The target was pyridoxamine 5'-phosphate oxidase.

Target sequence: MKKLDTTKLTDEQIEFFNSHLPYMATVNANGVPQVGPKASLKAIDASTIQYLEKTKSTAYANLKNGSVAAIVVADVPTHKAFRVLGHAEIHEGDDYAKKIVSGTDTPEAFVVNIKIEEIDA

Starting nanobody, numbered sequentially along the chain: EVQLVESGGGLVQPGRSLTLSCAASGFTVSDYFMGWYRQAPGKQRELVAAIGVGGTNYADSVKGRFTISRDNAKNSIYLQMNSLRPEDTALYYCAAVSDDSIFGYWGQGTQVTVSS

Predicted structure:
């Protein structure tokens, strides 16, 4: 993968991201990584990847402590993949979060916006 | 306890249609990345169709013939299979992945056989 000269997703990349299973990596203060699938991750515009935090997991704790998020999506049959890096803007039960989680199965969820700082493709 | 139960498989003639259903329990289908996979004898399991939070994704071999859909009220996903061909013959699996799962969940599969 090569670092792109842009931090904005194309419409094709948004569609690709939203139709594949993303994996997100974070790191704690001691440099210990955690990685897992985040099915609720969604590209909501060219600059923002959003997910709903329901469990207040290790990944959430890492993001709240200033960890970078590294998010990859891939499709093996077509040999297509890209990665984004960014930091979290966290919404804990504020008016923004309430609007997004209203009508969902978990209206108590926190909203995490990953602001894209780097795209590798 | 997460369970995925496929149904709707069978023997059909080429050119006909079939609808597969996957009923989920133990989770809400709208919160998961879900899909249909298939495995023919001696072949690797392959993605047929997937449905995420914001879009759908199809294998090239089924584009225009198959449609994945989600019904939140029935907590189910479906695969509408039109214009079936002999090469669509396979065991079809429903699968789901949630946030922070190490492993996805799989059903037991439903057999689709397309033959004259």
């Amino acid at each position: 993968m090569k670092k792109l000269d842009t931090t904005k997703l194309t419409d094709e990349q948004i569609e690709f991201f939203n139709s594949h299973l993303p994996y997100m990596a974070t790191v704690n203060a001691n440099g210990v990584p955690q990685v897992g699938p985040k099915a609720s991750l969604k590209a909501i515009d060219a600059s923002t990847i959003q997910y709903l935090e329901k469990t207040k997991s290790t990944a959430y704790a890492n993001l709240k402590n200033g960890s970078v998020a590294a998010i990859v999506v891939a499709d093996v049959p077509t040999h297509k993949a890209f990665r984004v890096l960014g930091h979290a803007e966290i919404h804990e039960g504020d008016d923004y979060a309430k609007k997004i989680v209203s009508g969902t199965d978990t209206p108590e969820a926190f909203v995490v916006n990953i602001k894209i700082e780097e795209i590798d493709a | 306890e997460v369970q995925l139960v496929e149904s709707g498989g069978g023997l059909v003639q080429p050119g006909r249609s079939l609808t597969l259903s996957c009923a989920a329990s133990g989770f809400t289908v709208s919160d998961y990345f879900m899909g249909w996979y298939r495995q023919a004898p001696g072949k690797q399991r392959e993605l047929v169709a997937a449905i995420g939070v914001g879009g759908t994704n199809y294998a090239d071999s089924v584009k225009g013939r198959f449609t994945i859909s989600r019904d939140n009220a029935k907590n189910s996903i479906y695969l509408q299979m039109n214009s079936l061909r002999p090469e669509d013959t396979a065991l079809y699996y429903c699968a789901a992945v949630s946030d922070d799962s190490i492993f996805g969940y799989w059903g037991q599969g439903t057999q689709v056989t397309v033959s004259s």

All structures and binding outcomes described here were predicted by computation, and none was measured.

Trial 1 gave the binder aspartate in place of Gly52 and arginine in place of Asp99. Gly52 had grazed target Asn18, while Asp99, in CDR3, had rested against target Lys38 and hydrogen-bonded to Ser40 and the backbone of Ala39 and Ser40. Predicted affinity fell sharply, and no reliable pose emerged. Arginine probably suited neither the backbone site nor the positive lysine beside it, though the mutation at 52 may also have contributed.

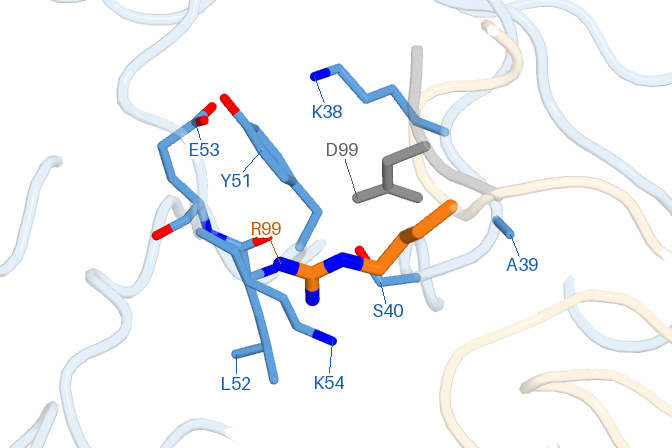
Arginine in place of Asp99, overlaid on the parent pose near target Lys38, Ala39 and Ser40, with the old side chain gray, the new one orange and target residues blue. Only one of the repeated predictions is pictured each time, with dashes for its possible hydrogen bonds; only those that persist from model to model count as bonds in the text.

Trial 2 introduced histidine in place of Gly55 and tryptophan in place of both Val97 and Asp99. Gly55 had shared a backbone hydrogen bond with target Asn18, Val97 had lain against target Leu21 and Pro37, and Asp99 had held the target's Lys38–Ser40 loop. The combination was computed to be strongly unfavorable, with no dependable placement. Two indole rings may have been too bulky for the space.

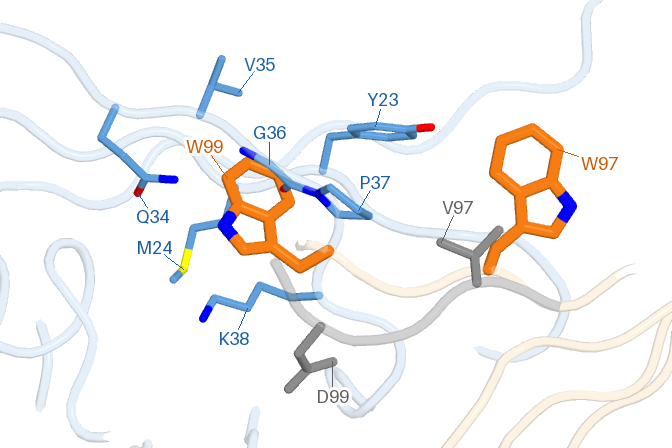
Tryptophan in place of Asp99 and Val97, overlaid on the parent pose near target Gly36, Pro37 and Lys38.

In trial 3 the binder received alanine in place of Val53, glutamate in place of Asp99 and glycine in place of Ser101. Val53 had contacted target Ser40 and Lys42, next to the loop held by Asp99, and Ser101 had brushed target Pro37. Predicted affinity fell, and the pose was uncertain. Glutamate kept the charge, so side-chain length may have mattered at 99, although trimming Val53 was another possible cause.

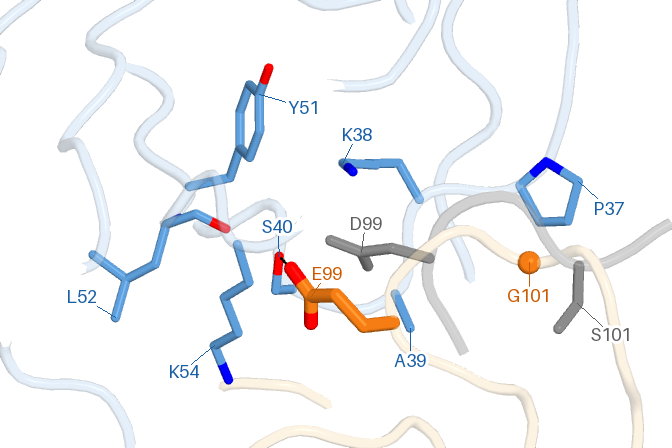
Glutamate in place of Asp99 and glycine in place of Ser101, near target Pro37 through Ser40.

Trial 4 combined lysine in place of Thr28, tryptophan in place of Asp31 and isoleucine in place of the loop-binding Asp99. Thr28 had hydrogen-bonded to target Asp105, and Asp31 had formed a salt bridge with target Lys54. The result was a large fall in predicted affinity, without a trustworthy pose. Nonpolar isoleucine could not reproduce aspartate's side-chain hydrogen bonds, which plausibly accounted for part of the loss.

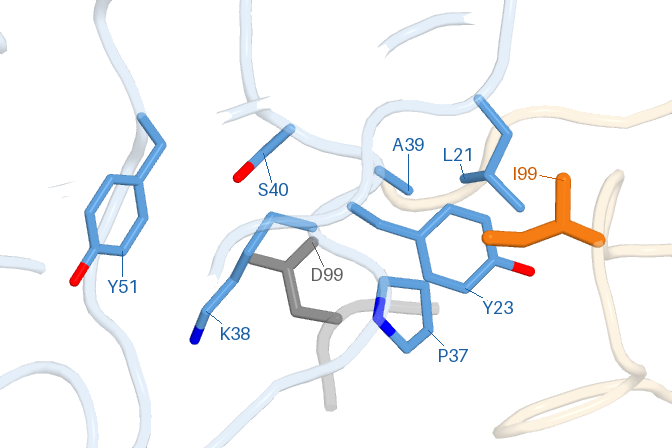
Isoleucine in place of Asp99, overlaid on the parent pose near target Lys38, Ala39 and Ser40.

Trial 5 put phenylalanine in place of Asp31 and glutamine in place of Gly52. Asp31 had paired with target Lys54 while lying near the like-charged Asp105, and Gly52 had only just reached target Asn18. These mutations were computed to be highly unfavorable, and the binder could not be placed with confidence. The loss of the acid or crowding at 52 could have been responsible.

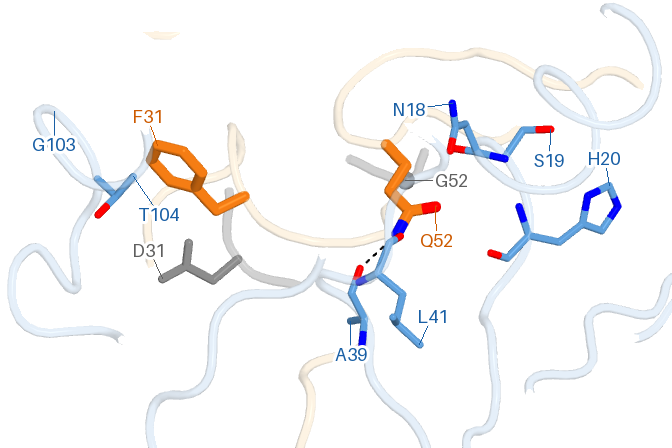
Glutamine in place of Gly52 and phenylalanine in place of Asp31, with target Asn18, Ser19, His20 and Thr104.

Trial 6 brought tyrosine in place of Phe33, arginine in place of Asn57 and glycine in place of Ser98. Phe33 had covered target His20 and Leu21, Asn57 had leaned on the same histidine, and Ser98 had skimmed target Pro37 and Ala39. Predicted affinity rose, and this variant replaced the starting design as the parent sequence.

Tyr33 kept the ring contacts and added a hydrogen bond to the backbone of target Ser19. Arg57 lay along target Ser19 and His20, hydrogen-bonded to His20 and reached Asp75 for a salt bridge, while Gly98 remained marginal. The added polar contacts probably helped, though no mutation was tested alone.

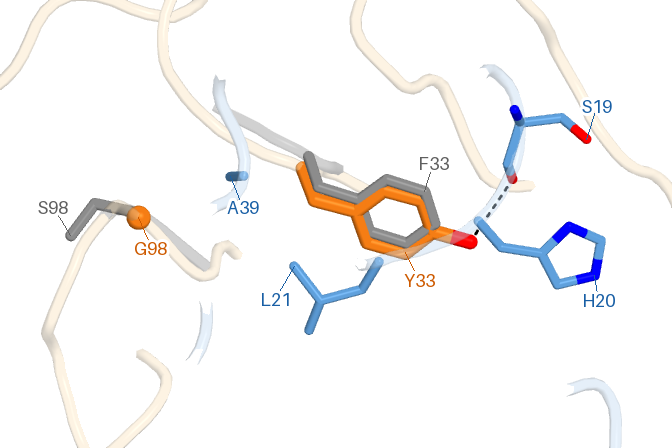
Tyrosine in place of Phe33 and glycine in place of Ser98, with target Ser19, His20, Leu21 and Ala39.

Trial 7 put alanine in place of Gly52, at the edge of target Asn18, and asparagine in place of Arg57, which had engaged target Ser19, His20 and Asp75. The pair was computed to be favorable and was carried forward. Ala52 settled against target Ser19, and Asn57 touched target His20 and bonded to the Ser19 backbone. The salt bridge disappeared, as did the hydrogen bond from Tyr33. A well-fitted methyl group at 52 may have helped outweigh those losses.

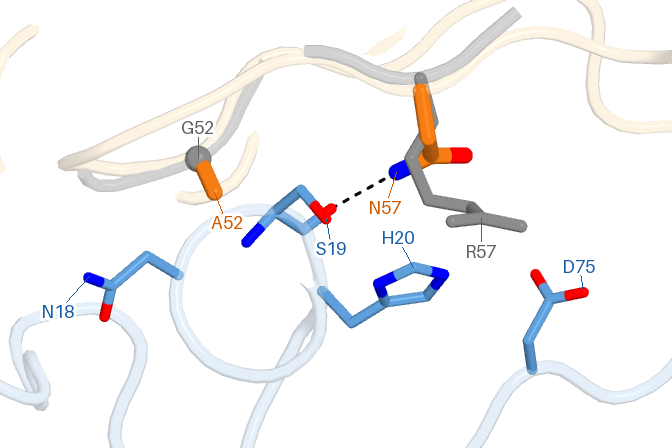
Asparagine in place of Arg57 and alanine in place of Gly52, with target Asn18, Ser19, His20 and Asp75.

Trial 8 tested aspartate in place of Tyr33, which had covered target His20 and Leu21, and leucine in place of Ser101, a light contact of target Pro37. Predicted affinity fell steeply, leaving no credible pose. Exchanging an aromatic ring for a short, charged group beside a leucine was the likelier cause.

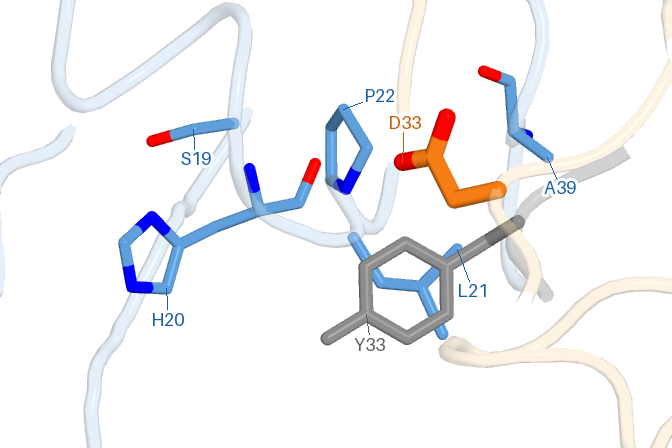
Aspartate in place of Tyr33, overlaid on the parent pose near target Ser19, His20 and Leu21.

Trial 9 used alanine in place of Tyr33, serine in place of Gly54 and glutamine in place of Asp100. Tyr33 had rested on target His20 and Leu21. Gly54 and Asp100 had made backbone hydrogen bonds to target Asn18 and Pro37, respectively, and Asp100 had also paired with target Lys38. The set was computed to be very unfavorable, and its placement was unresolved. Removing both a ring and a charge likely weakened separate parts of the interface.

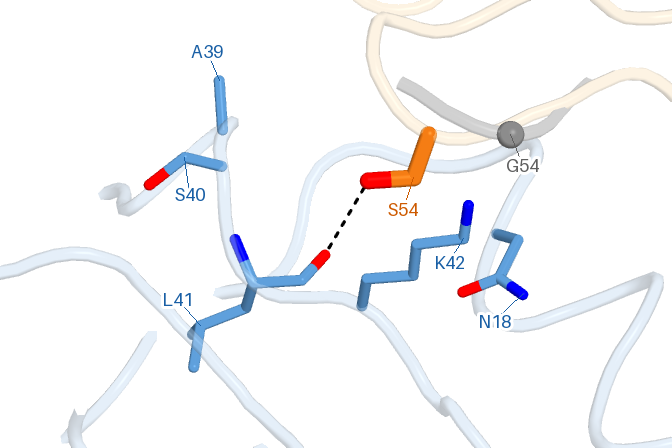
Serine in place of Gly54, with target Asn18 and Ala39 through Lys42.

In trial 10 the mutations were glutamine in place of both Gly55 and Gly98, and threonine in place of Asn57. Gly55 and Asn57 had bonded to the target backbone at Asn18 and Ser19, and Gly98 had grazed target Pro37 and Ala39. Predicted affinity fell far below that of the parent sequence. No reliable pose was found, but the glycine positions may have lacked room for glutamine.

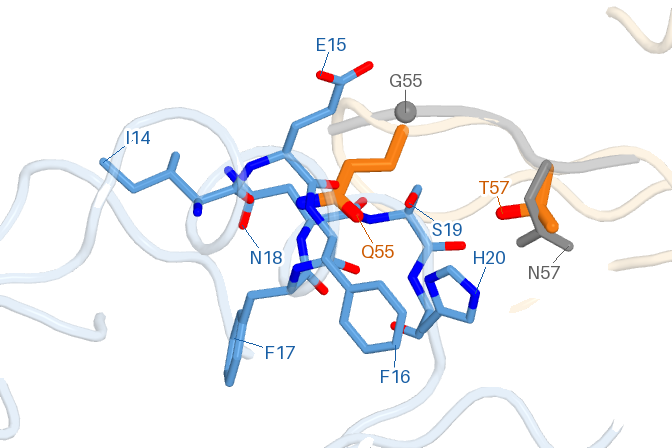
Threonine in place of Asn57 and glutamine in place of Gly55, overlaid on the parent pose near target Asn18, Ser19 and His20.

Trial 11 introduced glutamine in place of Ala52, leucine in place of Gly55 and methionine in place of Gly98. Ala52 had touched target Ser19, Gly55 had bonded to target Asn18, and Gly98 had skirted target Pro37 and Ala39. This was computed to be strongly unfavorable, with no settled binding geometry. Every mutation enlarged a small residue, suggesting crowding or distorted loops.

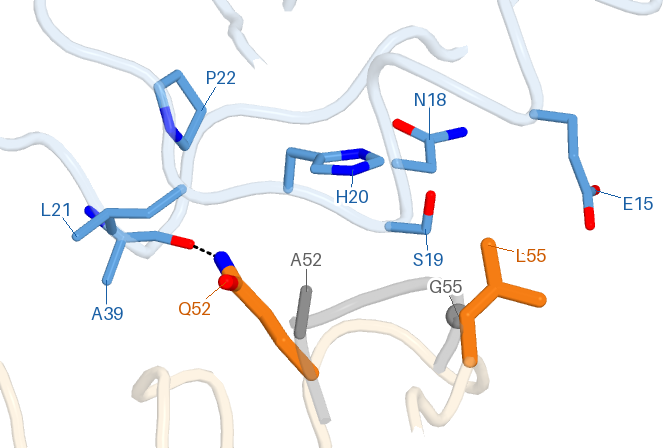
Glutamine in place of Ala52 and leucine in place of Gly55, with target Glu15, Asn18, Ser19 and His20.

Trial 12 combined tryptophan in place of Asp31, threonine in place of Asp99 and phenylalanine in place of Ile102. Asp31 had paired with target Lys54, Asp99 had hydrogen-bonded to target Ala39 and Ser40, and Ile102 had lacked a steady partner. Predicted affinity fell sharply.

Trp31 lay against target Ser40, Leu52 and Lys54, Phe102 met target Val35 and Gly36, and Asp100 gained a hydrogen bond to target Thr55. However, the salt bridge at 31 was gone, and Thr99 scarcely reached the target. The new packing apparently could not make up for the lost polar contacts.

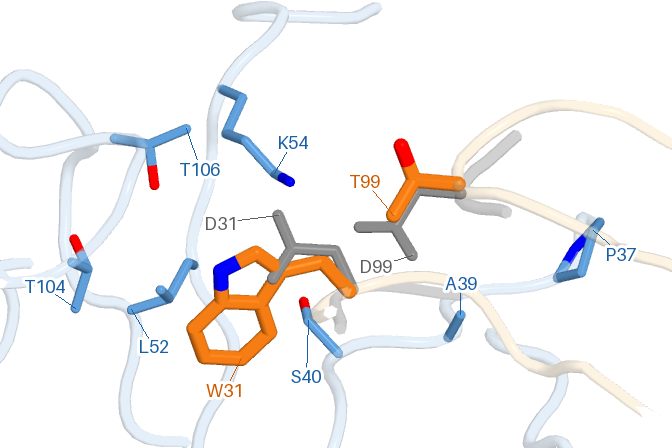
Tryptophan in place of Asp31 and threonine in place of Asp99, with target Ala39, Ser40, Leu52 and Lys54.

Trial 13 put asparagine in place of both Tyr33 and Asp99, and alanine in place of Val53. On the target, Tyr33 had contacted His20 and Leu21, Asp99 the Lys38–Ser40 loop, and Val53 the side of Lys42. The variant was computed to be much less favorable and yielded no convincing pose. Asparagine kept aspartate's shape without its charge, but reduced packing at 33 and 53 could equally have explained the result.

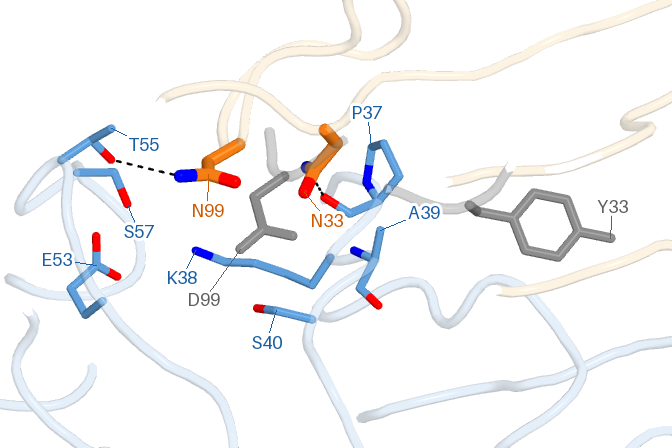
Asparagine in place of Asp99 and Tyr33, with target Pro37 through Ser40.

Trial 14 brought tyrosine in place of Gly55, tryptophan in place of Asp100 and leucine in place of Ser101. Gly55 had bonded to target Asn18, Asp100 had held target Pro37 and Lys38, and Ser101 had brushed that proline. A large fall in predicted affinity followed, with the binder's position unclear. Added bulk and the missing partner for target Lys38 were both plausible causes.

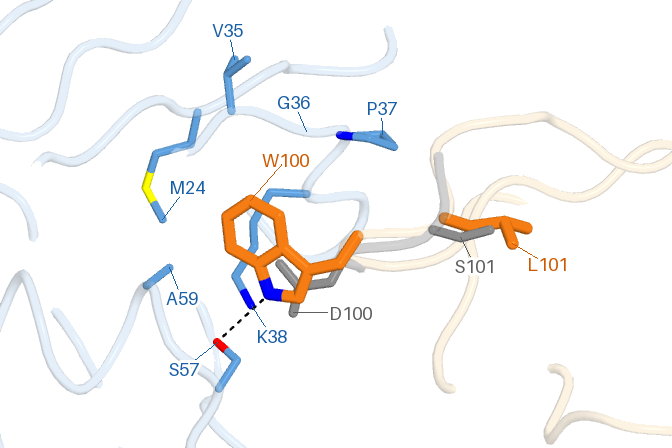
Tryptophan in place of Asp100 and leucine in place of Ser101, with target Val35 through Lys38.

Trial 15 tested valine in place of Tyr32, arginine in place of Ser101 and threonine in place of Ile102. Tyr32 and Ser101 had lightly touched target Ala39 and Pro37, respectively, and Ile102 had made no lasting contact. Predicted affinity was essentially unchanged, so the parent sequence stayed. Val32 still grazed target Ala39, while Arg101 and Thr102 found no steady partners, suggesting tolerant, peripheral positions. New hydrogen bonds from Gly98 to target Ala39 and from Asp100 to target Ser57 brought no evident net gain.

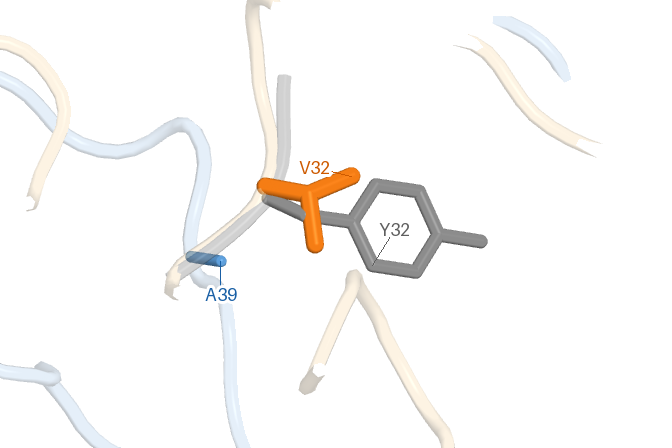
Valine in place of Tyr32, beside target Ala39.

Trial 16 used glutamine in place of Ser101, leucine in place of Ile102 and glutamate in place of Phe103. Ser101 had skimmed target Pro37, and the other two had no consistent contacts. The mutations were computed to be favorable and entered the parent sequence. Gln101 brushed target Pro37, Leu102 lightly touched target Val35 through Pro37, and Glu103 had no stable partner. These faint contacts did not explain the gain.

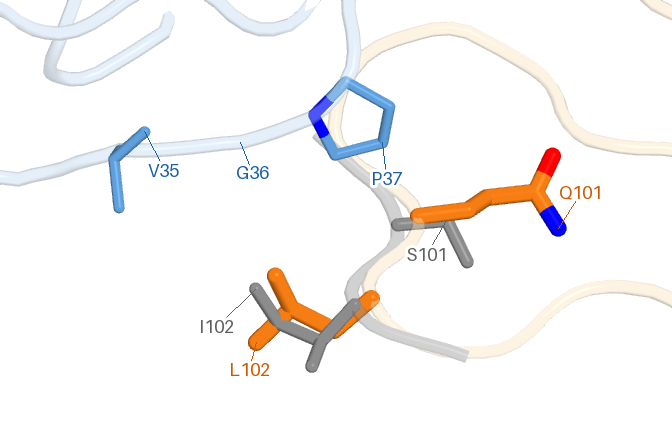
Leucine in place of Ile102 and glutamine in place of Ser101, with target Val35, Gly36 and Pro37.

Trial 17 introduced isoleucine in place of Val29, threonine in place of Asp31 and arginine in place of Asn57. Val29 had made no steady contact, Asp31 had paired with target Lys54, and Asn57 had engaged target Ser19 and His20. Predicted affinity rose, and all three mutations were kept.

Thr31 rested against target Ser40 and Lys54 and hydrogen-bonded to the lysine. Arg57 packed against and hydrogen-bonded to target Ser19 and His20, and restored the salt bridge with Asp75. Ile29 stayed clear of the interface. Elsewhere, Ser30 gained a hydrogen bond to target Asp105 and Val53 regained contact with target Ser40, while Gly54 lost its bond to target Asn18. Arginine's reach and threonine's compact, polar side chain may both have helped.

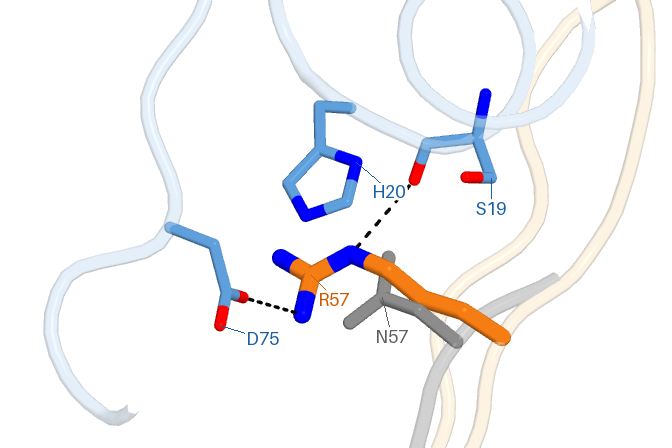
Arginine in place of Asn57, with target Ser19, His20 and Asp75.

The design from trial 17 was the best overall, with a confidently modelled interface and a predicted affinity far above that of the starting nanobody.

Final sequence: EVQLVESGGGLVQPGRSLTLSCAASGFTISTYYMGWYRQAPGKQRELVAAIAVGGTRYADSVKGRFTISRDNAKNSIYLQMNSLRPEDTALYYCAAVGDDQLEGYWGQGTQVTVSS

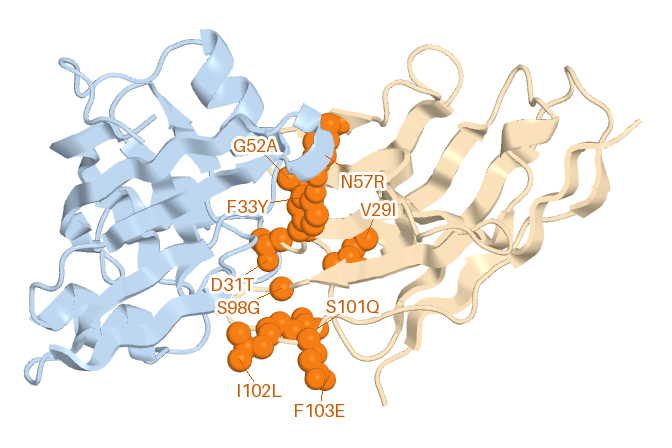
The final complex, with the target pale blue, the binder pale orange and side chains that differ from the start as orange spheres.

The predictions favored a binder that held two neighboring stretches of the target. Along target Pro37–Ser40, they favored Val97 for nonpolar packing, Asp99 for hydrogen bonds to the loop and Asp100 for pairing with target Lys38. Along target Asn18–Leu21, they favored an aromatic ring at binder position 33, alanine at 52 and glycines at 54 and 55. Arginine at 57 extended the interface to target Asp75, although asparagine also appeared there in an improved design. Val53 packed against target Ser40 and Lys42, while the small, polar Ser30 and Thr31 reached target Asp105 and Lys54. Binder positions 101 to 103 allowed more variety.

The predictions disfavored every variant that replaced Asp99 or Asp100, removed the ring at 33, or put large side chains at 31, 52, 55 or 98. Because mutations always came in groups, these preferences remained inferences, but together they pointed toward closely fitted polar contacts and away from added bulk in the center of the interface.